# Substitutions in a nanobody modelled against integrase

Target, integrase: MIKEFERHLRGTNLSENTITSYLFAIRQFSEQYDAVTLKNLRAYKMWLIESYKPKTVNLRLRAINCYLESIGKDKWKQPFVRVQQKAFLENVISEADYEYFKTCLKKDDELFWYFVIRFLAATGARVSELIQIKVEHIKLGHLDLYSKGGKLRRIYIPKALQDEALSWLADKQQESGFIFLNKYGQRITTRGISGQLKKLAVRYGIDPAVVYPHSFRHRFAKSFLERCNDIAFLADLMGHESIETTRIYLRKTSTEQRAIVDDIINW

Starting nanobody (both chains numbered sequentially): EVQLVESGGGLVQAGGSLRLSCAASGSISGIDLMGWYRQAPGKQRVVVASIDEDGETAYSNSVKGRFTISRDNAKNTVYLQMNSLKPEDTAVYYCWLLKIIGPQYWGQGTQVTVSS

Predicted starting complex, target first:
Amino acid sequence: MIKEFERHLRGTNLSENTITSYLFAIRQFSEQYDAVTLKNLRAYKMWLIESYKPKTVNLRLRAINCYLESIGKDKWKQPFVRVQQKAFLENVISEADYEYFKTCLKKDDELFWYFVIRFLAATGARVSELIQIKVEHIKLGHLDLYSKGGKLRRIYIPKALQDEALSWLADKQQESGFIFLNKYGQRITTRGISGQLKKLAVRYGIDPAVVYPHSFRHRFAKSFLERCNDIAFLADLMGHESIETTRIYLRKTSTEQRAIVDDIINW
Amino acid sequence: EVQLVESGGGLVQAGGSLRLSCAASGSISGIDLMGWYRQAPGKQRVVVASIDEDGETAYSNSVKGRFTISRDNAKNTVYLQMNSLKPEDTAVYYCWLLKIIGPQYWGQGTQVTVSS
């Protein structure tokens, strides 16, 4: 797979940087999936969307699509994502649906999934960051992550969530290691999280279209701004490189803008 | 881009059965879920059942054990077998399709009426 693809790329007059970038994407796919199938390609795309910025997602998809073309599987090419995803902040789980979902999961003793949504909605973590949480991080009350470019990002675990999670882990007799594991003791996949959350949403009559990991991260941002209007702090909490990414939560209509201006500005 | 065409609704006595069908056409690649929602008079539209690309199903608590969702991948058609129908199942039933990335799509709706 990799050696054959490299041979193909070297015959196409692509730059060395492009060849290196493409081989990285194929290697990354191969490390996560044992076969090139439409199912696995869709799962890889979903994982990329949850893990990286749209431009990086499209770079990796371009590499995968190039590989698919080279093996005659053009019909399996994956569509690119839109770079301006902030214009489509729709289908976010409502505060009411989130609270209902949380309550139903706890009542049914679905504590694993209860903590999955609690962590996403209370910390703003991406699903790729969620699966890195260990018992040690919960004891400390935070998790430190390195972004691209080596910048440190700190995810804070609120005291209420910390206390509940420690109690849960104590009941499981789990003193160390990753907290979100599948039945085989391996870290749960991002695809597995999305699929299972949607099934649970259907169980409780909650719209599965609004139940996806990033929806809870959006819920975190919206709920934070309702209580604290410091958008620069929110950008830091969410790991946004630019405050422009965070501005999607501040969008207001012309009527709303006029009302605020008239109310606040007296000078 | 996706069109959903429903059939099979109607009037039935309590305890009876109906089978709804929904044929999908158009740009049908990249499907995450297909399923059924229903909307009772004066109420919000709510999900009833879903089926994923692997054939795994999910049901709301209100219909579990009575309704069965299935799909025919060759025809891109999803079915809802509704058994042991109750008057509270009376609603407009909507076929629904959710793409992995992108929009969701709705059918026109089909009326199901369960008389006591």
């Amino acid at each position: 797979m990799i050696k054959e693809f490299e041979r193909h790329l070297r015959g196409t007059n692509l730059s060395e940087n492009t060849i290196t970038s493409y081989l990285f994407a194929i290697r990354q796919f191969s490390e996560q999936y044992d076969a090139v199938t439409l199912k696995n390609l869709r799962a890889y795309k979903m994982w990329l969307i949850e893990s990286y910025k749209p431009k990086t997602v499209n770079l990796r998809l371009r590499a995968i699509n190039c590989y698919l073309e080279s093996i005659g599987k053009d019909k399996w090419k994956q569509p690119f994502v839109r770079v301006q995803q902030k214009a489509f902040l729709e289908n976010v789980i409502s505060e009411a649906d989130y609270e209902y979902f949380k309550t139903c999961l706890k009542k049914d003793d679905e504590l694993f999934w209860y903590f999955v949504i609690r962590f996403l909605a209370a910390t703003g973590a991406r699903v790729s960051e969620l699966i890195q949480i260990k018992v040690e991080h919960i004891k400390l009350g935070h998790l430190d992550l390195y972004s691209k470019g080596g910048k440190l990002r700190r995810i804070y675990i609120p005291k209420a969530l910390q206390d509940e999670a420690l109690s849960w882990l104590a009941d499981k007799q789990q003193e160390s290691g990753f907290i979100f594991l599948n039945k085989y003791g391996q870290r749960i996949t991002t695809r597995g999280i999305s699929g299972q959350l949607k099934k649970l949403a259907v169980r409780y009559g909650i719209d599965p279209a609004v139940v996806y990991p990033h929806s809870f991260r959006h819920r975190f941002a919206k709920s934070f701004l309702e209580r604290c209007n410091d958008i620069a702090f929110l950008a830091d909490l969410m790991g946004h490189e630019s405050i422009e990414t965070t501005r999607i939560y501040l969008r207001k209509t012309s009527t709303e803008q006029r009302a605020i201006v008239d109310d606040i500005i007296n000078w | 881009e996706v069109q959903l065409v429903e059939s099979g609704g109607g009037l039935v006595q309590a305890g009876g059965s109906l089978r709804l069908s929904c044929a999908a056409s158009g740009s049908i690649s990249g499907i995450d879920l297909m399923g059924w929602y229903r909307q009772a008079p004066g109420k919000q539209r709510v999900v009833v059942a879903s089926i994923d690309e692997d054939g795994e199903t999910a049901y709301s608590n209100s219909v579990k054990g009575r309704f069965t969702i299935s799909r025919d991948n060759a025809k891109n058609t999803v079915y809802l077998q509704m058994n042991s129908l109750k008057p509270e199942d009376t609603a407009v039933y909507y076929c629904w399709l959710l793409k992995i990335i992108g929009p969701q799509y709705w059918g026109q709706g089909t009326q199901v009426t369960v008389s006591s």

All structures, and all verdicts on whether a substitution helped, hurt or preserved binding, were computed rather than measured.

## Round 1

The substitution p.Ala58Ile enlarged a CDR2 residue that rested against target Lys199 and Val202. Predicted affinity fell sharply. No reliable binding pose emerged, suggesting that branched isoleucine could not fit where alanine's methyl group met the target helix.

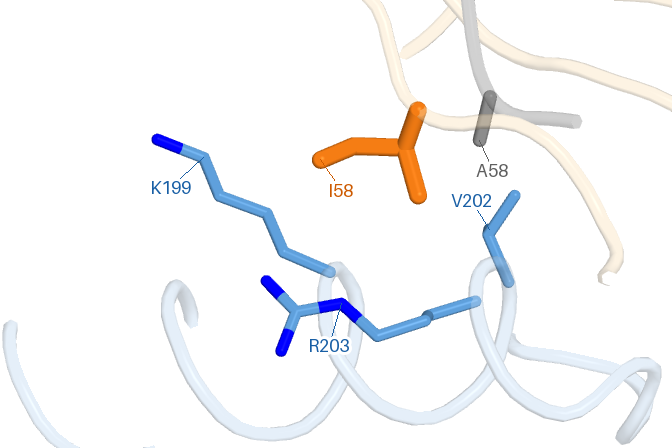
Binder p.Ala58Ile beside target Lys199, Val202 and Arg203, with the old side chain gray, the new one orange and target residues blue. Dashes in these pictures mark polar contacts in a single prediction; the text follows the consensus of the predictions, so the two can differ.

## Round 2

In CDR3, p.Gly102Arg replaced a glycine that had no consistent target contact. The modelled binder held the target more firmly, and this variant became the baseline. Arg102 lay against target Tyr212, and binder Gln104 gained contact with target Ala209. Arginine's long chain and flat, charged tip suit aromatic rings, which probably helped anchor the loop.

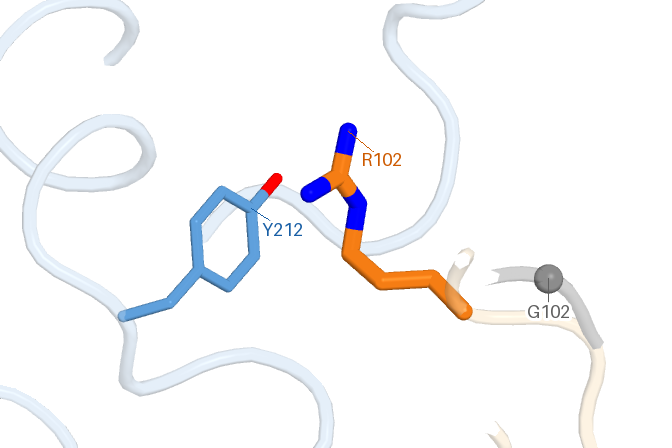
Binder p.Gly102Arg with target Tyr212.

## Round 3

With p.Ala58Val, the alanine touching target Lys199 and Val202 gained two methyl groups. The complex was predicted to form far less readily. Again no trustworthy pose was found, so even this modest enlargement seemed to exceed the available space.

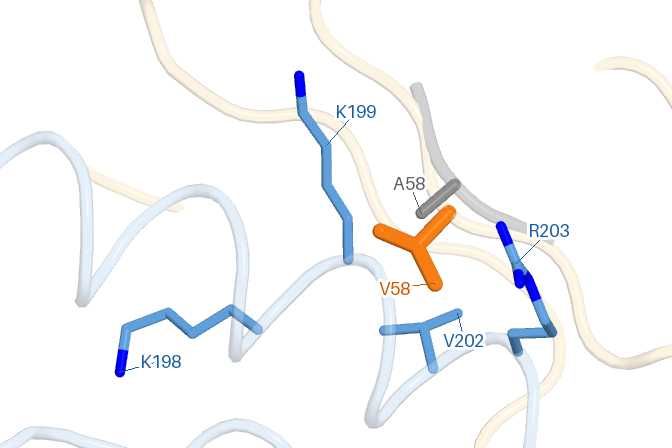
Binder p.Ala58Val, laid onto the earlier pose, with target Lys198, Lys199, Val202 and Arg203.

## Round 4

The substitution p.Leu33Val shortened a CDR1 side chain nestled against target Lys198 and Pro208. Compared with the baseline, the variant was predicted to bind much more weakly. Its placement on the target was uncertain. Valine may have lacked the reach to cover both the proline ring and lysine's hydrocarbon stem.

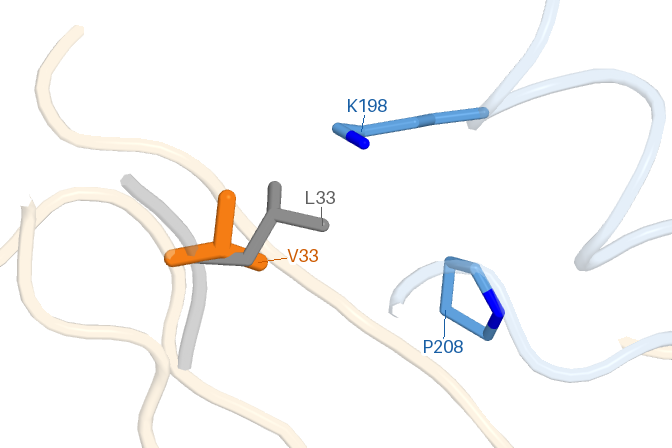
Binder p.Leu33Val, laid onto the earlier pose, with target Lys198 and Pro208.

## Round 5

Next, p.Arg102Ser put a small polar residue in place of the arginine lying against target Tyr212. The result was a far inferior predicted binder. The pose moved, Ser102 only grazed target Asn91, and binder Gln104 left target Ala209. New contacts, including hydrogen bonds from binder Gln3 and Ala24 to target Ser21 and Asn17 respectively, did not compensate. Like glycine, serine was probably too short to reach Tyr212.

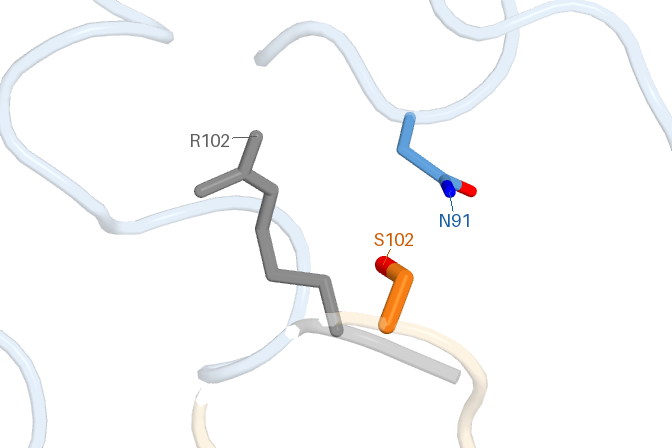
Binder p.Arg102Ser with target Asn91, the old binder laid onto the new pose.

## Round 6

In CDR2, p.Tyr59Val removed an aromatic ring from a residue that only brushed target Val202 and Arg203. Predicted affinity rose, and the variant became the baseline, retaining Arg102. Val59 touched the same pair just as lightly, while the pose shifted and binder Glu56 lost its packing against target Lys199. These contacts did not explain the gain; shedding tyrosine's bulk may have let the binder settle better.

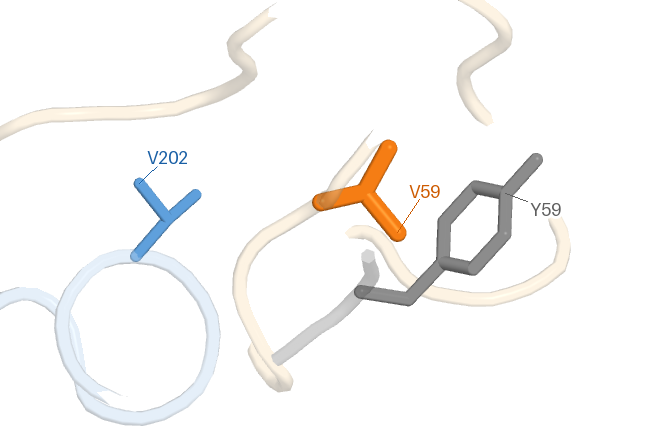
Binder p.Tyr59Val with target Val202.

## Round 7

The substitution p.Val59Asp introduced a negative charge at this fringe position near target Val202 and Arg203. In the model, the binder held the target about as firmly, and Val59 was kept. Asp59 remained marginal. In a shifted pose, binder Glu56 regained its packing on target Lys199 and binder Arg102 formed a salt bridge with target Glu50, without net benefit. Position 59 apparently did not need to be hydrophobic.

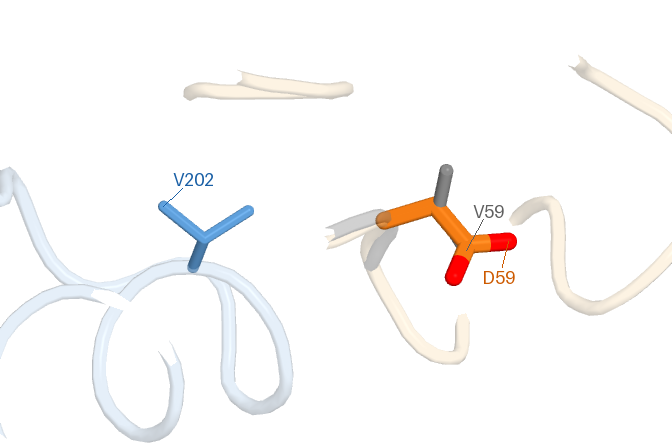
Binder p.Val59Asp with target Val202, the old binder laid onto the new pose.

## Round 8

With p.Ile101Val, a CDR3 residue was trimmed. It had touched target Lys45 and Ile49 in the starting design but had no stable contact in the baseline. The complex was predicted to form about as readily, and Ile101 stayed. The pose shifted and Val101 just skimmed target Ile49, suggesting that little depended on the missing carbon.

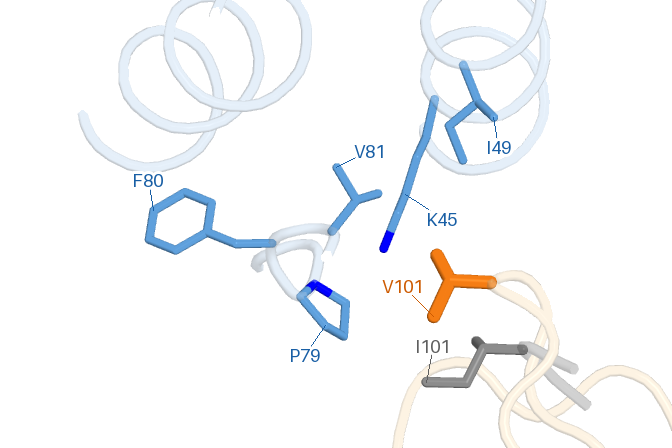
Binder p.Ile101Val with target Lys45, Ile49, Pro79, Phe80 and Val81.

## Round 9

The substitution p.Gln104Phe exchanged a flexible, polar CDR3 side chain resting on target Ala209 for an aromatic one. Against the baseline, the variant was predicted to bind far more weakly. Phe104 still met Ala209, and binder Glu56 regained its packing on target Lys199, so the contacts offered no clear explanation. The pose did move, perhaps to accommodate the rigid ring.

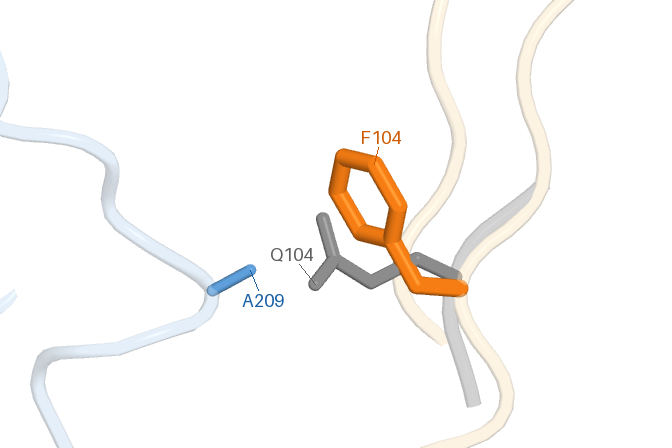
Binder p.Gln104Phe with target Ala209, the old binder laid onto the new pose.

## Round 10

In CDR1, p.Asp32Glu lengthened an acidic residue that lay against target Lys198. This gave a roughly equivalent predicted binder, and Asp32 was retained. Glu32 kept the contact, plausibly because either acid suited the neighbouring lysine. The pose shifted and binder Glu53 formed a salt bridge with target Arg191, to no evident advantage.

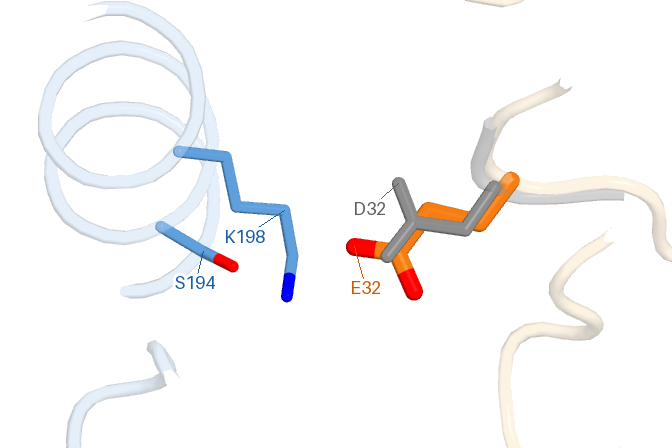
Binder p.Asp32Glu with target Ser194 and Lys198, the old binder laid onto the new pose.

## Round 11

The substitution p.Val59Gly removed the side chain from the residue skirting target Val202 and Arg203. Predicted affinity stayed about the same, leaving the baseline unchanged. Gly59 still grazed both residues in a shifted pose. The gain in round 6 therefore probably came from losing tyrosine rather than acquiring valine.

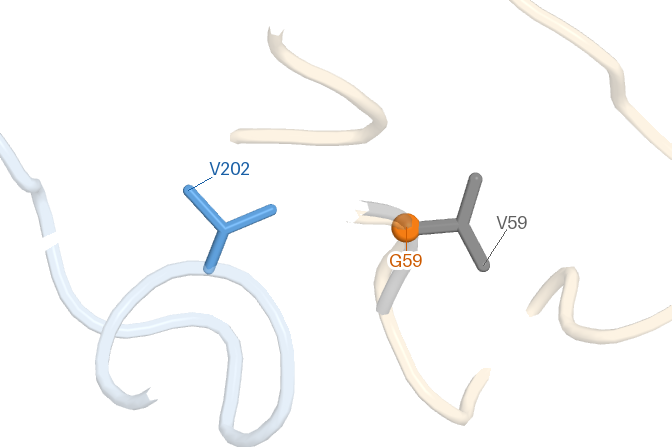
Binder p.Val59Gly with target Val202.

## Round 12

With p.Ala58Gln, a longer, polar side chain replaced the methyl group facing target Lys199 and Val202. The modelled binder held the target far less firmly. Gln58 touched both and also reached target Arg203, but the pose shifted. Binder Asp32 gained a salt bridge with target Lys198, while binder Gln104 lost target Ala209. Since polar and hydrophobic replacements had all fared badly, size was the likely obstacle.

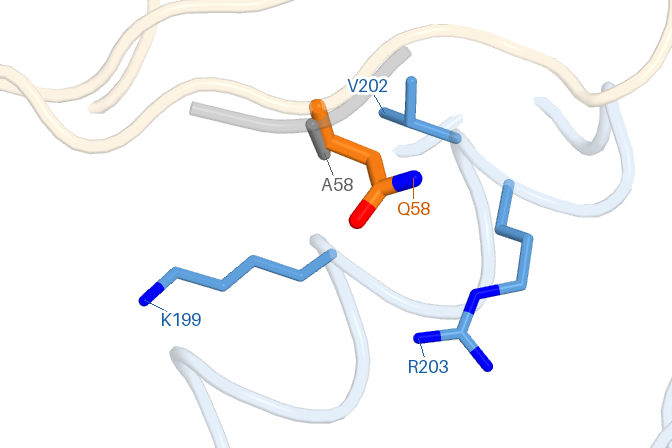
Binder p.Ala58Gln with target Lys199, Val202 and Arg203.

## Round 13

The substitution p.Leu33Phe placed a ring where leucine had spanned target Lys198 and Pro208. The complex was predicted to form less readily. Phe33 lay against target Gly195, Lys198 and Lys199, abandoning Pro208. As the pose shifted, binder Leu98 and Gln104 both left target Ala209, and new contacts, including a salt bridge from binder Asp52 to target Lys199, did not make up the difference. Together with round 4, this suggested that leucine's shape mattered beyond its hydrophobicity.

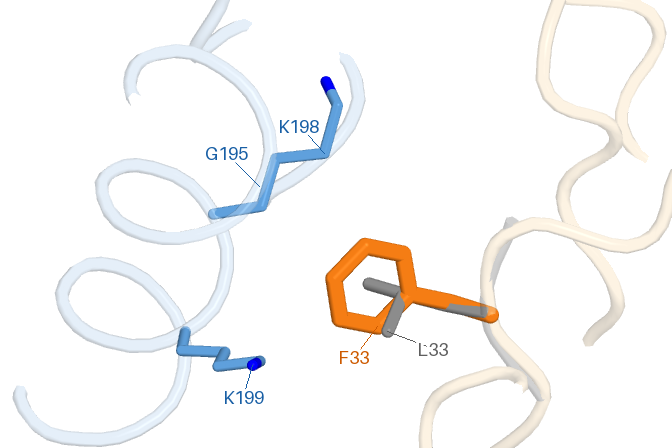
Binder p.Leu33Phe with target Gly195, Lys198 and Lys199, the old binder laid onto the new pose.

## Round 14

The substitution p.Val59Ile added one carbon to the residue lightly touching target Val202 and Arg203. Variant and baseline were predicted to bind about equally, so Val59 stayed. The pose shifted but Ile59 remained peripheral, consistent with a position that tolerated varied side chains smaller than tyrosine.

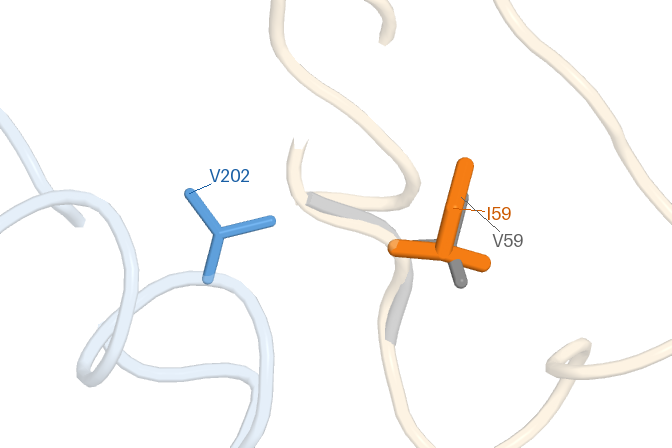
Binder p.Val59Ile with target Val202, the old binder laid onto the new pose.

## The resulting design and the target's preferences

The best design was p.Tyr59Val/p.Gly102Arg, which had a confidently modelled interface and far better predicted binding than the starting nanobody.

Final sequence: EVQLVESGGGLVQAGGSLRLSCAASGSISGIDLMGWYRQAPGKQRVVVASIDEDGETAVSNSVKGRFTISRDNAKNTVYLQMNSLKPEDTAVYYCWLLKIIRPQYWGQGTQVTVSS

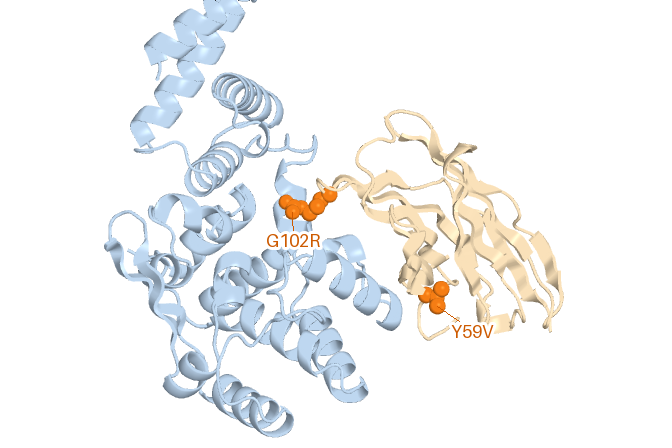
The whole final complex, with the target pale blue, the binder pale orange and side chains differing from the start as orange spheres.

The interface centred on the target's helices and loops from Lys198 to Tyr212. The predictions favored tiny alanine at binder position 58 against target Lys199 and Val202, and medium-sized, aliphatic leucine at 33 against target Lys198 and Pro208. They also favored long arginine at 102 against target Tyr212, and flexible glutamine at 104 against target Ala209. Binder position 32 accepted either acid, 101 took isoleucine or valine, and 59 tolerated every replacement tried for tyrosine.

Other supporting positions were never varied. Binder Tyr37 hydrogen-bonded to target Asp207, Glu56 formed a salt bridge with target Lys199, and Asn61 made a backbone hydrogen bond with target Arg203. Binder Val47, Trp96 and Leu98 together covered target Val202, Gly205, Pro208 and Ala209.

The predictions argued against enlarging binder position 58, resizing 33, shortening 102, or placing phenylalanine at 104 or tyrosine at 59. They favored a close fit on this central patch over extra salt bridges, which repeatedly appeared without any overall gain.